The target is a YbjN domain-containing protein from Pseudanabaena sp. SR411, possibly a single domain of it. The site combines a largely hydrophobic helical face with neighbouring loops that offer exposed backbone groups. The binder is a nanobody of 126 residues.

Target sequence: MIRFFEEDGWYHKPFKNIHAIRLPFKGATADWACIAQVQEENRLFVFYSVCPVKTTPENRLAVSEFIMLANYGMLIGNFEMDMSDGEIRFKTSVGLGQLDWSDELAKVAVYTNVFSMNQYLSGLLKVMGGDILPRNAVDIAEIGNDESDS

Starting nanobody: QVQLVESGGGLVQAGGSLRLSCAVSGRTPNIFGFGWFRQAPGKEREFVAGILLIGGKTYVADSAKGRFTISRDNAKNSVYLQMDSLKPEDTALYYCAAGLVIDEETLRRPESYSYWGQGTQVTVSS

Predicted starting complex, target first:
Amino acid sequence: MIRFFEEDGWYHKPFKNIHAIRLPFKGATADWACIAQVQEENRLFVFYSVCPVKTTPENRLAVSEFIMLANYGMLIGNFEMDMSDGEIRFKTSVGLGQLDWSDELAKVAVYTNVFSMNQYLSGLLKVMGGDILPRNAVDIAEIGNDESDS
Amino acid sequence: QVQLVESGGGLVQAGGSLRLSCAVSGRTPNIFGFGWFRQAPGKEREFVAGILLIGGKTYVADSAKGRFTISRDNAKNSVYLQMDSLKPEDTALYYCAAGLVIDEETLRRPESYSYWGQGTQVTVSS
């Protein structure tokens, strides 16, 4: 687990039995920060993609609708919003239980996360800007997921 | 959720061609690739061809290399398998699948796919 991130030049800092590292990701629409967390006593791995723009009170309801529409049907991960400051994250998490750690588990959780954020980020930002209705933004994000759509 | 419906199967003579179609409908959250798999009687389901949506890369099983091509038509929301130079050993039930595939390794594994079509039969006669 930690070796996987260290081999890519990542760092982490401990916090009350939590090992967390911050890393950048370059997306198609925008760049964003990611957070990888290991909670060894709870045997959890959690990965976050942090939206580069926070909601405002004025757009928070529309963004909440977008999030609920996008989340429904996801097999792994979900968007969440901190209602106190408007921060949006995409979260994937793995409960290890009695399973041994594997780089495969991390790879799936990490890449599913960043691919999902990449899929929806353009629509999310347009909803924030008031440019598109939430339902239409989800439809476009899922249709536009195909990079060969000519 | 996502629904996948295959068509285009049938009976064809050895050396012939078929084009399989997979119509994709519904929402596609967490869908990052499509694959074609086949299953002959008494055998396990095996990878035939796949496409990663991020980057657009395609992969074909060694047994079908140079003969089969996978493609996607976004406007028709469909995935295709063009099968040329067909052989009797290509006889199988062909399935379209969609799922959380992130690289070539996961694209080739049936366990990476959460949505499957009903299958379309391809029979190649000598």

Numbering runs sequentially along each chain and follows no antibody scheme. All structures are computed, and every verdict on binding is a prediction drawn from a modelled interface, with nothing measured.

At the start, the binder's CDR1 lies across the target's L69 to I76, the helix bearing T112, F115, S116 and Q119, and the loop around E142. CDR3 reaches the target's L75, I76 and the helical stretch from E104 to F115, while CDR2 meets F115. Each candidate is compared with the parent, the best design so far.

The first candidate, T28L/I102L, is predicted to reduce binding sharply. In the parent, T28 of CDR1 hydrogen-bonds through its backbone to the target's Q119 and E142, and I102 of CDR3 rests against K107, V108, Y111 and F115. The variant cannot be placed reliably on the target. Both mutations remove a branch close to the backbone, which could alter loop shape or fit, but their effects cannot be separated.

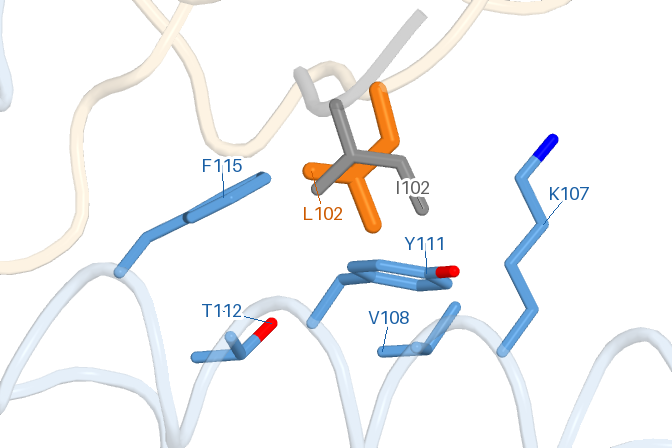
I102L beside the target's K107, V108, Y111 and F115, with the old side chain gray, the new one orange and target residues blue. Throughout, dashed lines are the polar contacts of just the one model drawn; the text counts only contacts that most of the models share.

With L53Y, the modelled complex is likely no tighter or looser than the parent's. L53 in CDR2 only grazes the target's N145 and D146, whereas tyrosine reaches far enough to hydrogen-bond with N145. A bond to a loop that water can also satisfy may be worth little. The mutation is not kept.

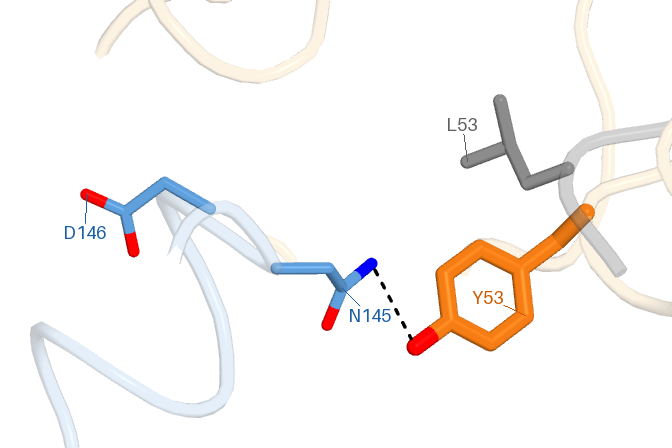
L53Y near the target's N145 and D146.

F32V, within CDR1, strongly disfavors predicted binding. The parent's phenylalanine lies against T112, F115 and S116 on the target helix, and with valine no dependable binding mode emerges. The short side chain probably cannot cover the surface that the ring does.

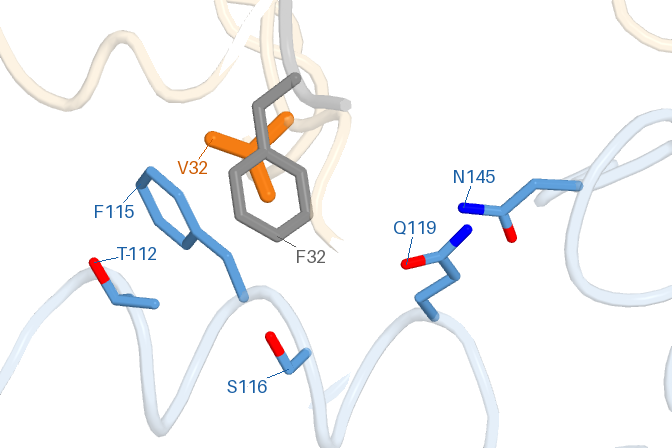
F32V with the target's T112, F115 and S116.

Summary for F32L: a predicted setback, though a smaller one than valine. The model is again unsure where the binder sits. Leucine preserves hydrophobic character and more of the bulk, so the loss suggests that the size or flat shape of the ring also matters beside the target's F115. F32 stays.

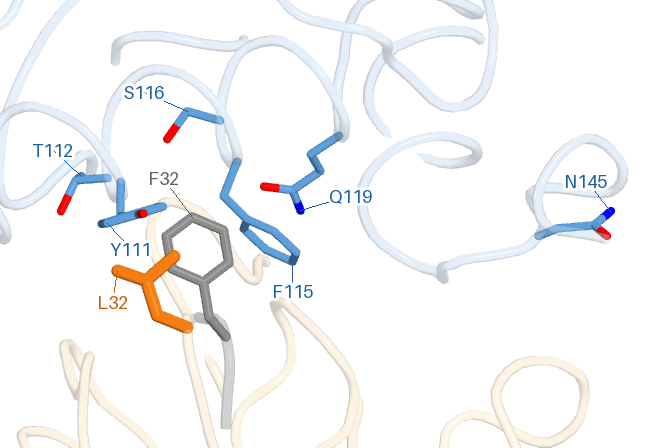
F32L with the target's Y111, T112, F115 and S116.

If L100K/S114R is applied, binding is expected to drop steeply. In the parent's CDR3, L100 nestles against the target's L75 and I76, and S114 just brushes L75. The variant has no trustworthy placement. Positive charge beside this hydrophobic patch would be costly to strip of water, a plausible explanation, although either mutation could be responsible.

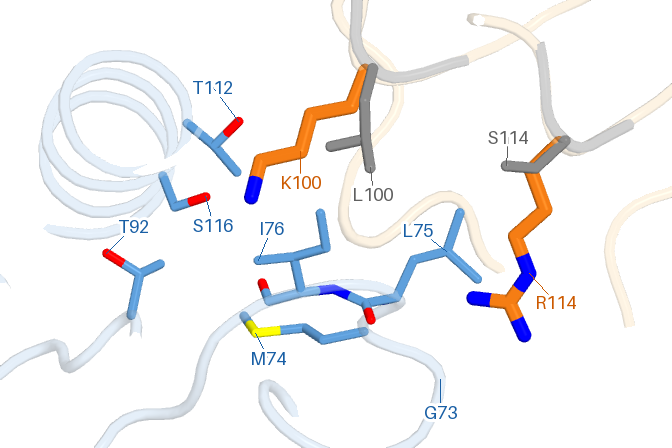
L100K/S114R laid onto the earlier design's pose, near the target's M74, L75 and I76.

The prediction for N30Q is that it strengthens binding. Like asparagine, glutamine at this CDR1 position touches the target's M74 and hydrogen-bonds to S116 and the backbone of L75 and I76. Its own backbone now also bonds to Q119, while the binder's P29 loses touch with M74. The extra methylene may let the amide hold its partners as the loop settles closer to the helix. This candidate becomes the parent.

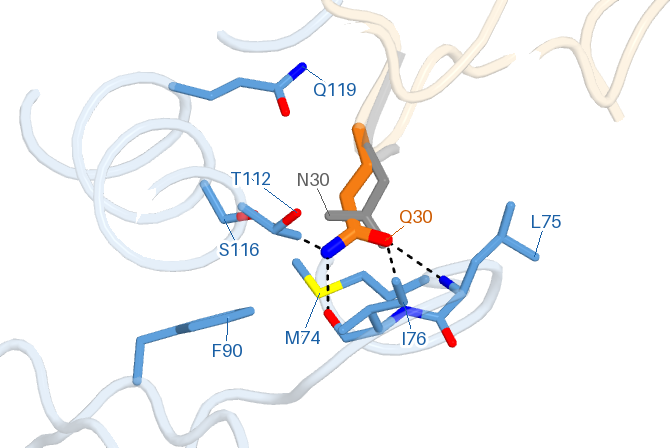
N30Q among the target's M74, L75, I76, S116 and Q119.

S114A does essentially nothing to computed binding. Serine and alanine both merely skim the target's L75, so the hydroxyl appears to contribute little at this edge of CDR3. The parent keeps its serine.

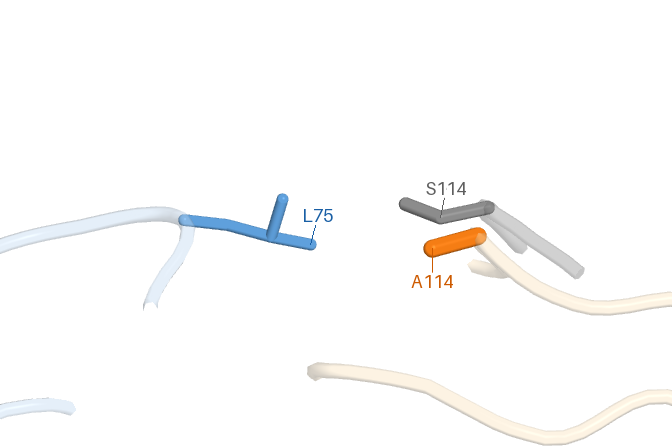
S114A next to the target's L75.

The complex bearing F32T is likely looser than the parent's in the model. Threonine retains contact with the target's F115 but gives up T112 and S116. Elsewhere, the binder's L100 comes away from L75 and P29 regains M74. The shrunken footprint supports the idea that a broad ring is needed, though the contacts do not explain why threonine fares better than the similarly sized valine.

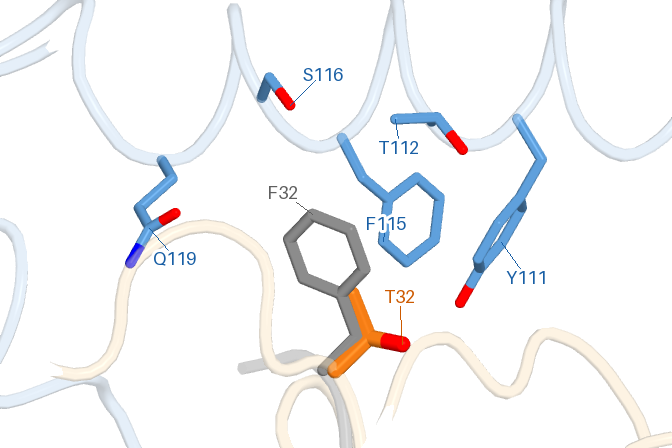
F32T with the target's T112, F115 and S116.

Q30I, in CDR1, heavily disfavors binding in the prediction. The parent's glutamine links the target's L75 and I76 backbone to S116, and with isoleucine the model finds no convincing arrangement. A hydrocarbon side chain cannot form those hydrogen bonds and would probably leave the target's polar groups covered without partners. Q30 is retained.

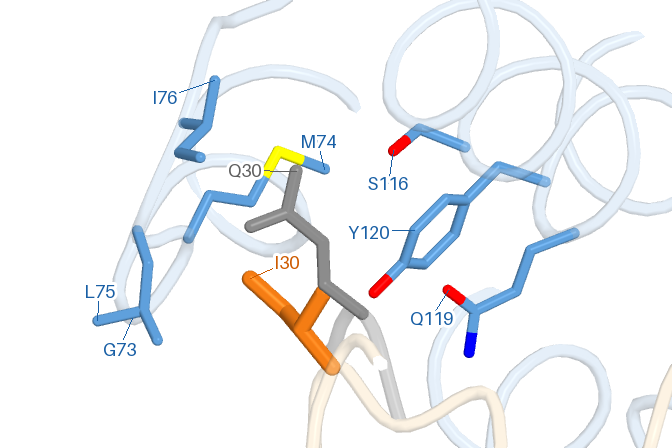
Q30I laid onto the earlier design's pose, among the target's M74, L75, I76, S116 and Q119.

For I54N/S114Q, the computed verdict is an improvement. In CDR2, N54 keeps the contact that isoleucine made with the target's F115 and adds a hydrogen bond to N118. In CDR3, Q114 lies properly against L75, which serine hardly reached. An amide suits the polar rim of the helix, and a longer neutral side chain can cover more of the leucine. Either or both may supply the gain, and the pair is carried forward.

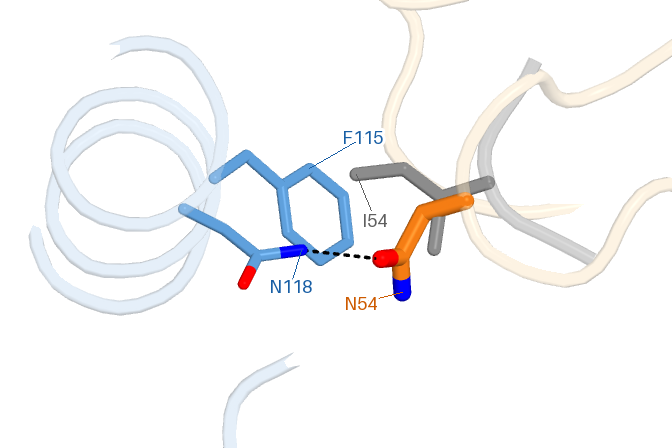
I54N beside the target's F115 and N118.

Applying Q30R/I31L should, by the prediction, send binding far down. The parent's Q30 holds its hydrogen-bond network between the target's loop and helix, while I31 has no consistent partner. The variant's position on the target is uncertain. Arginine is longer than glutamine, is charged and cannot accept hydrogen bonds through its side chain, so it may fit poorly, but a contribution from I31L cannot be excluded.

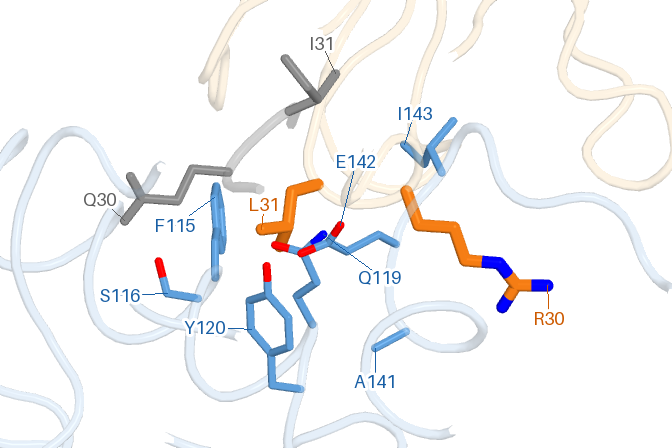
Q30R/I31L laid onto the earlier design's pose, near the target's S116, Q119, Y120 and I143.

The model's estimate is that P29M greatly weakens binding. The binder's proline sits against the target's G73, and methionine yields no reliable complex. Proline restricts the backbone and may hold CDR1 in the shape its neighbours need for hydrogen bonding. A long, flexible replacement could also crowd the close approach to glycine. P29 stays.

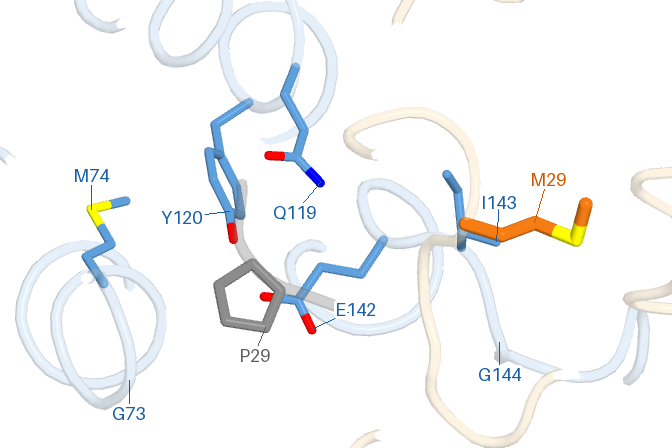
P29M laid onto the earlier design's pose, near the target's G73, M74, Q119 and Y120.

Relative to the parent, T106R improves predicted binding. T106 in CDR3 has no lasting contact, whereas arginine forms a salt bridge with the target's E104, which the binder's R109 relinquishes. The binder's L100 also gains contact with T112, and D103 settles against K107. R106 comes near the like-charged K107, but a better-placed bridge and a snugger CDR3 may outweigh that repulsion. This candidate is the new parent.

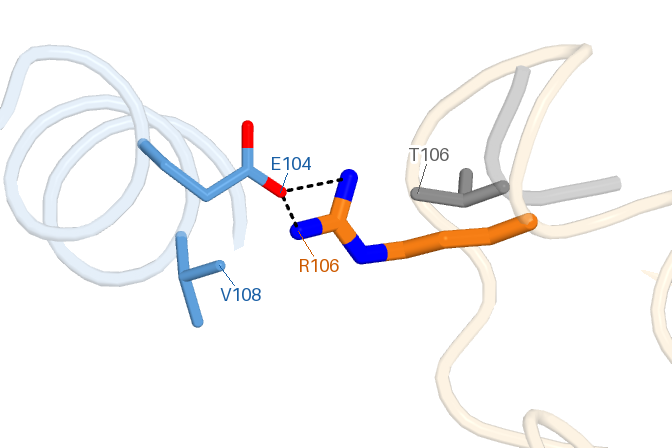
T106R with the target's E104 and V108.

When F32T is tried on this parent, the modelled complex is likely looser. Threonine again reaches only the target's F115, losing T112 and S116. The binder's T28 and Q30 both lose their backbone bonds to Q119, and T28 trades a bond to the backbone of I143 for one to that of E142. The ring therefore seems to help seat the surrounding loop, and it is kept.

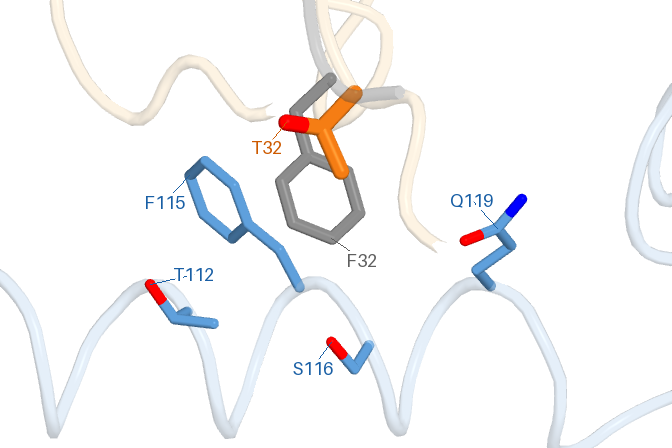
F32T with the target's T112, F115, S116 and Q119.

R106N, within CDR3, disfavors computed binding. The salt bridge with the target's E104 fades to a glancing contact, and farther away the binder's I31 loses I143. Asparagine removes the repulsion with K107 but, like the original threonine, is short and uncharged. Reach and positive charge appear to be worth more here, so R106 is retained.

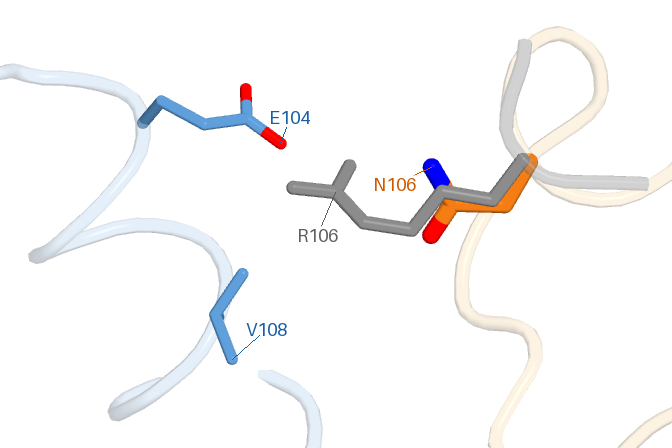
R106N with the target's E104 and V108.

Summary for P29M on the current parent: a large predicted setback. Proline still rests on the target's G73, and the methionine variant again cannot be positioned with any certainty. The added contacts in CDR3 apparently do not compensate for disturbing this part of CDR1.

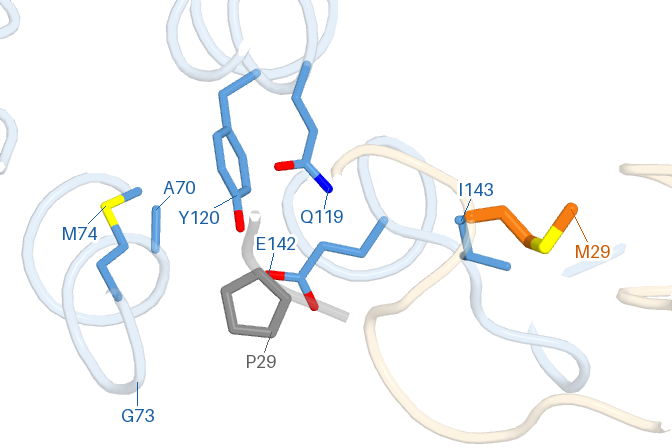
P29M laid onto the earlier design's pose, near the target's A70, G73, M74 and Q119.

The best design overall carries N30Q/I54N/T106R/S114Q. It is predicted to bind far better than the starting nanobody, and its interface is modelled with confidence.

Final nanobody: QVQLVESGGGLVQAGGSLRLSCAVSGRTPQIFGFGWFRQAPGKEREFVAGILLNGGKTYVADSAKGRFTISRDNAKNSVYLQMDSLKPEDTALYYCAAGLVIDEERLRRPESYQYWGQGTQVTVSS

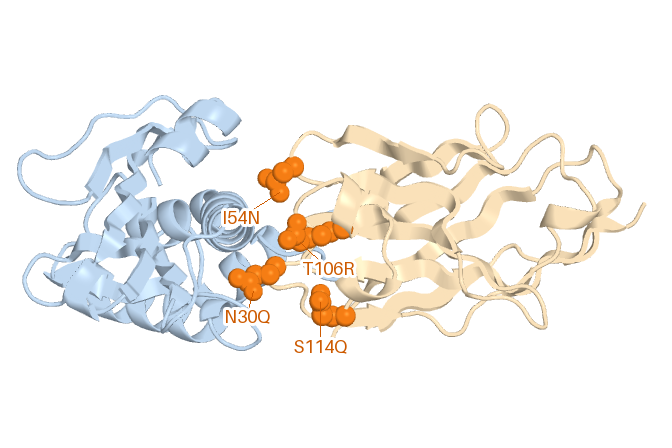
The whole final complex, with the target pale blue, the binder pale orange and the side chains that differ from the start as orange spheres.

The predictions favor a binder whose CDR1 fits closely between the target's G73 to I76 loop and the helix carrying F115. That means a compact, rigid proline at binder position 29, a neutral amide at 30, preferably glutamine, and a broad ring at 32, where phenylalanine beats every smaller residue tried. The binder's R27, never varied, bonds to the target backbone at L69, A70 and Y72 and pairs with E142. The target's I143 is surrounded by the binder's T28, I31, F34, L53, R72 and N77, though the value of that cluster is not tested directly.

In CDR3, the models favor a long, positive side chain at 106 to meet the target's E104, alongside the binder's D103 paired with K107. Hydrophobic L100 and I102 cover the target's L75, I76 and the helical face, and are best retained, although each is changed only together with another residue. At the rim, the binder's N54 and Q114 are favored as a pair, reaching N118 and L75.

The changes to avoid, by these predictions, are shrinking the binder's F32, replacing P29 with a long flexible chain, making position 30 hydrophobic and swapping R106 for a short neutral residue. Positive charge at 30 or beside the target's L75 is also suspect, on evidence from double mutations only.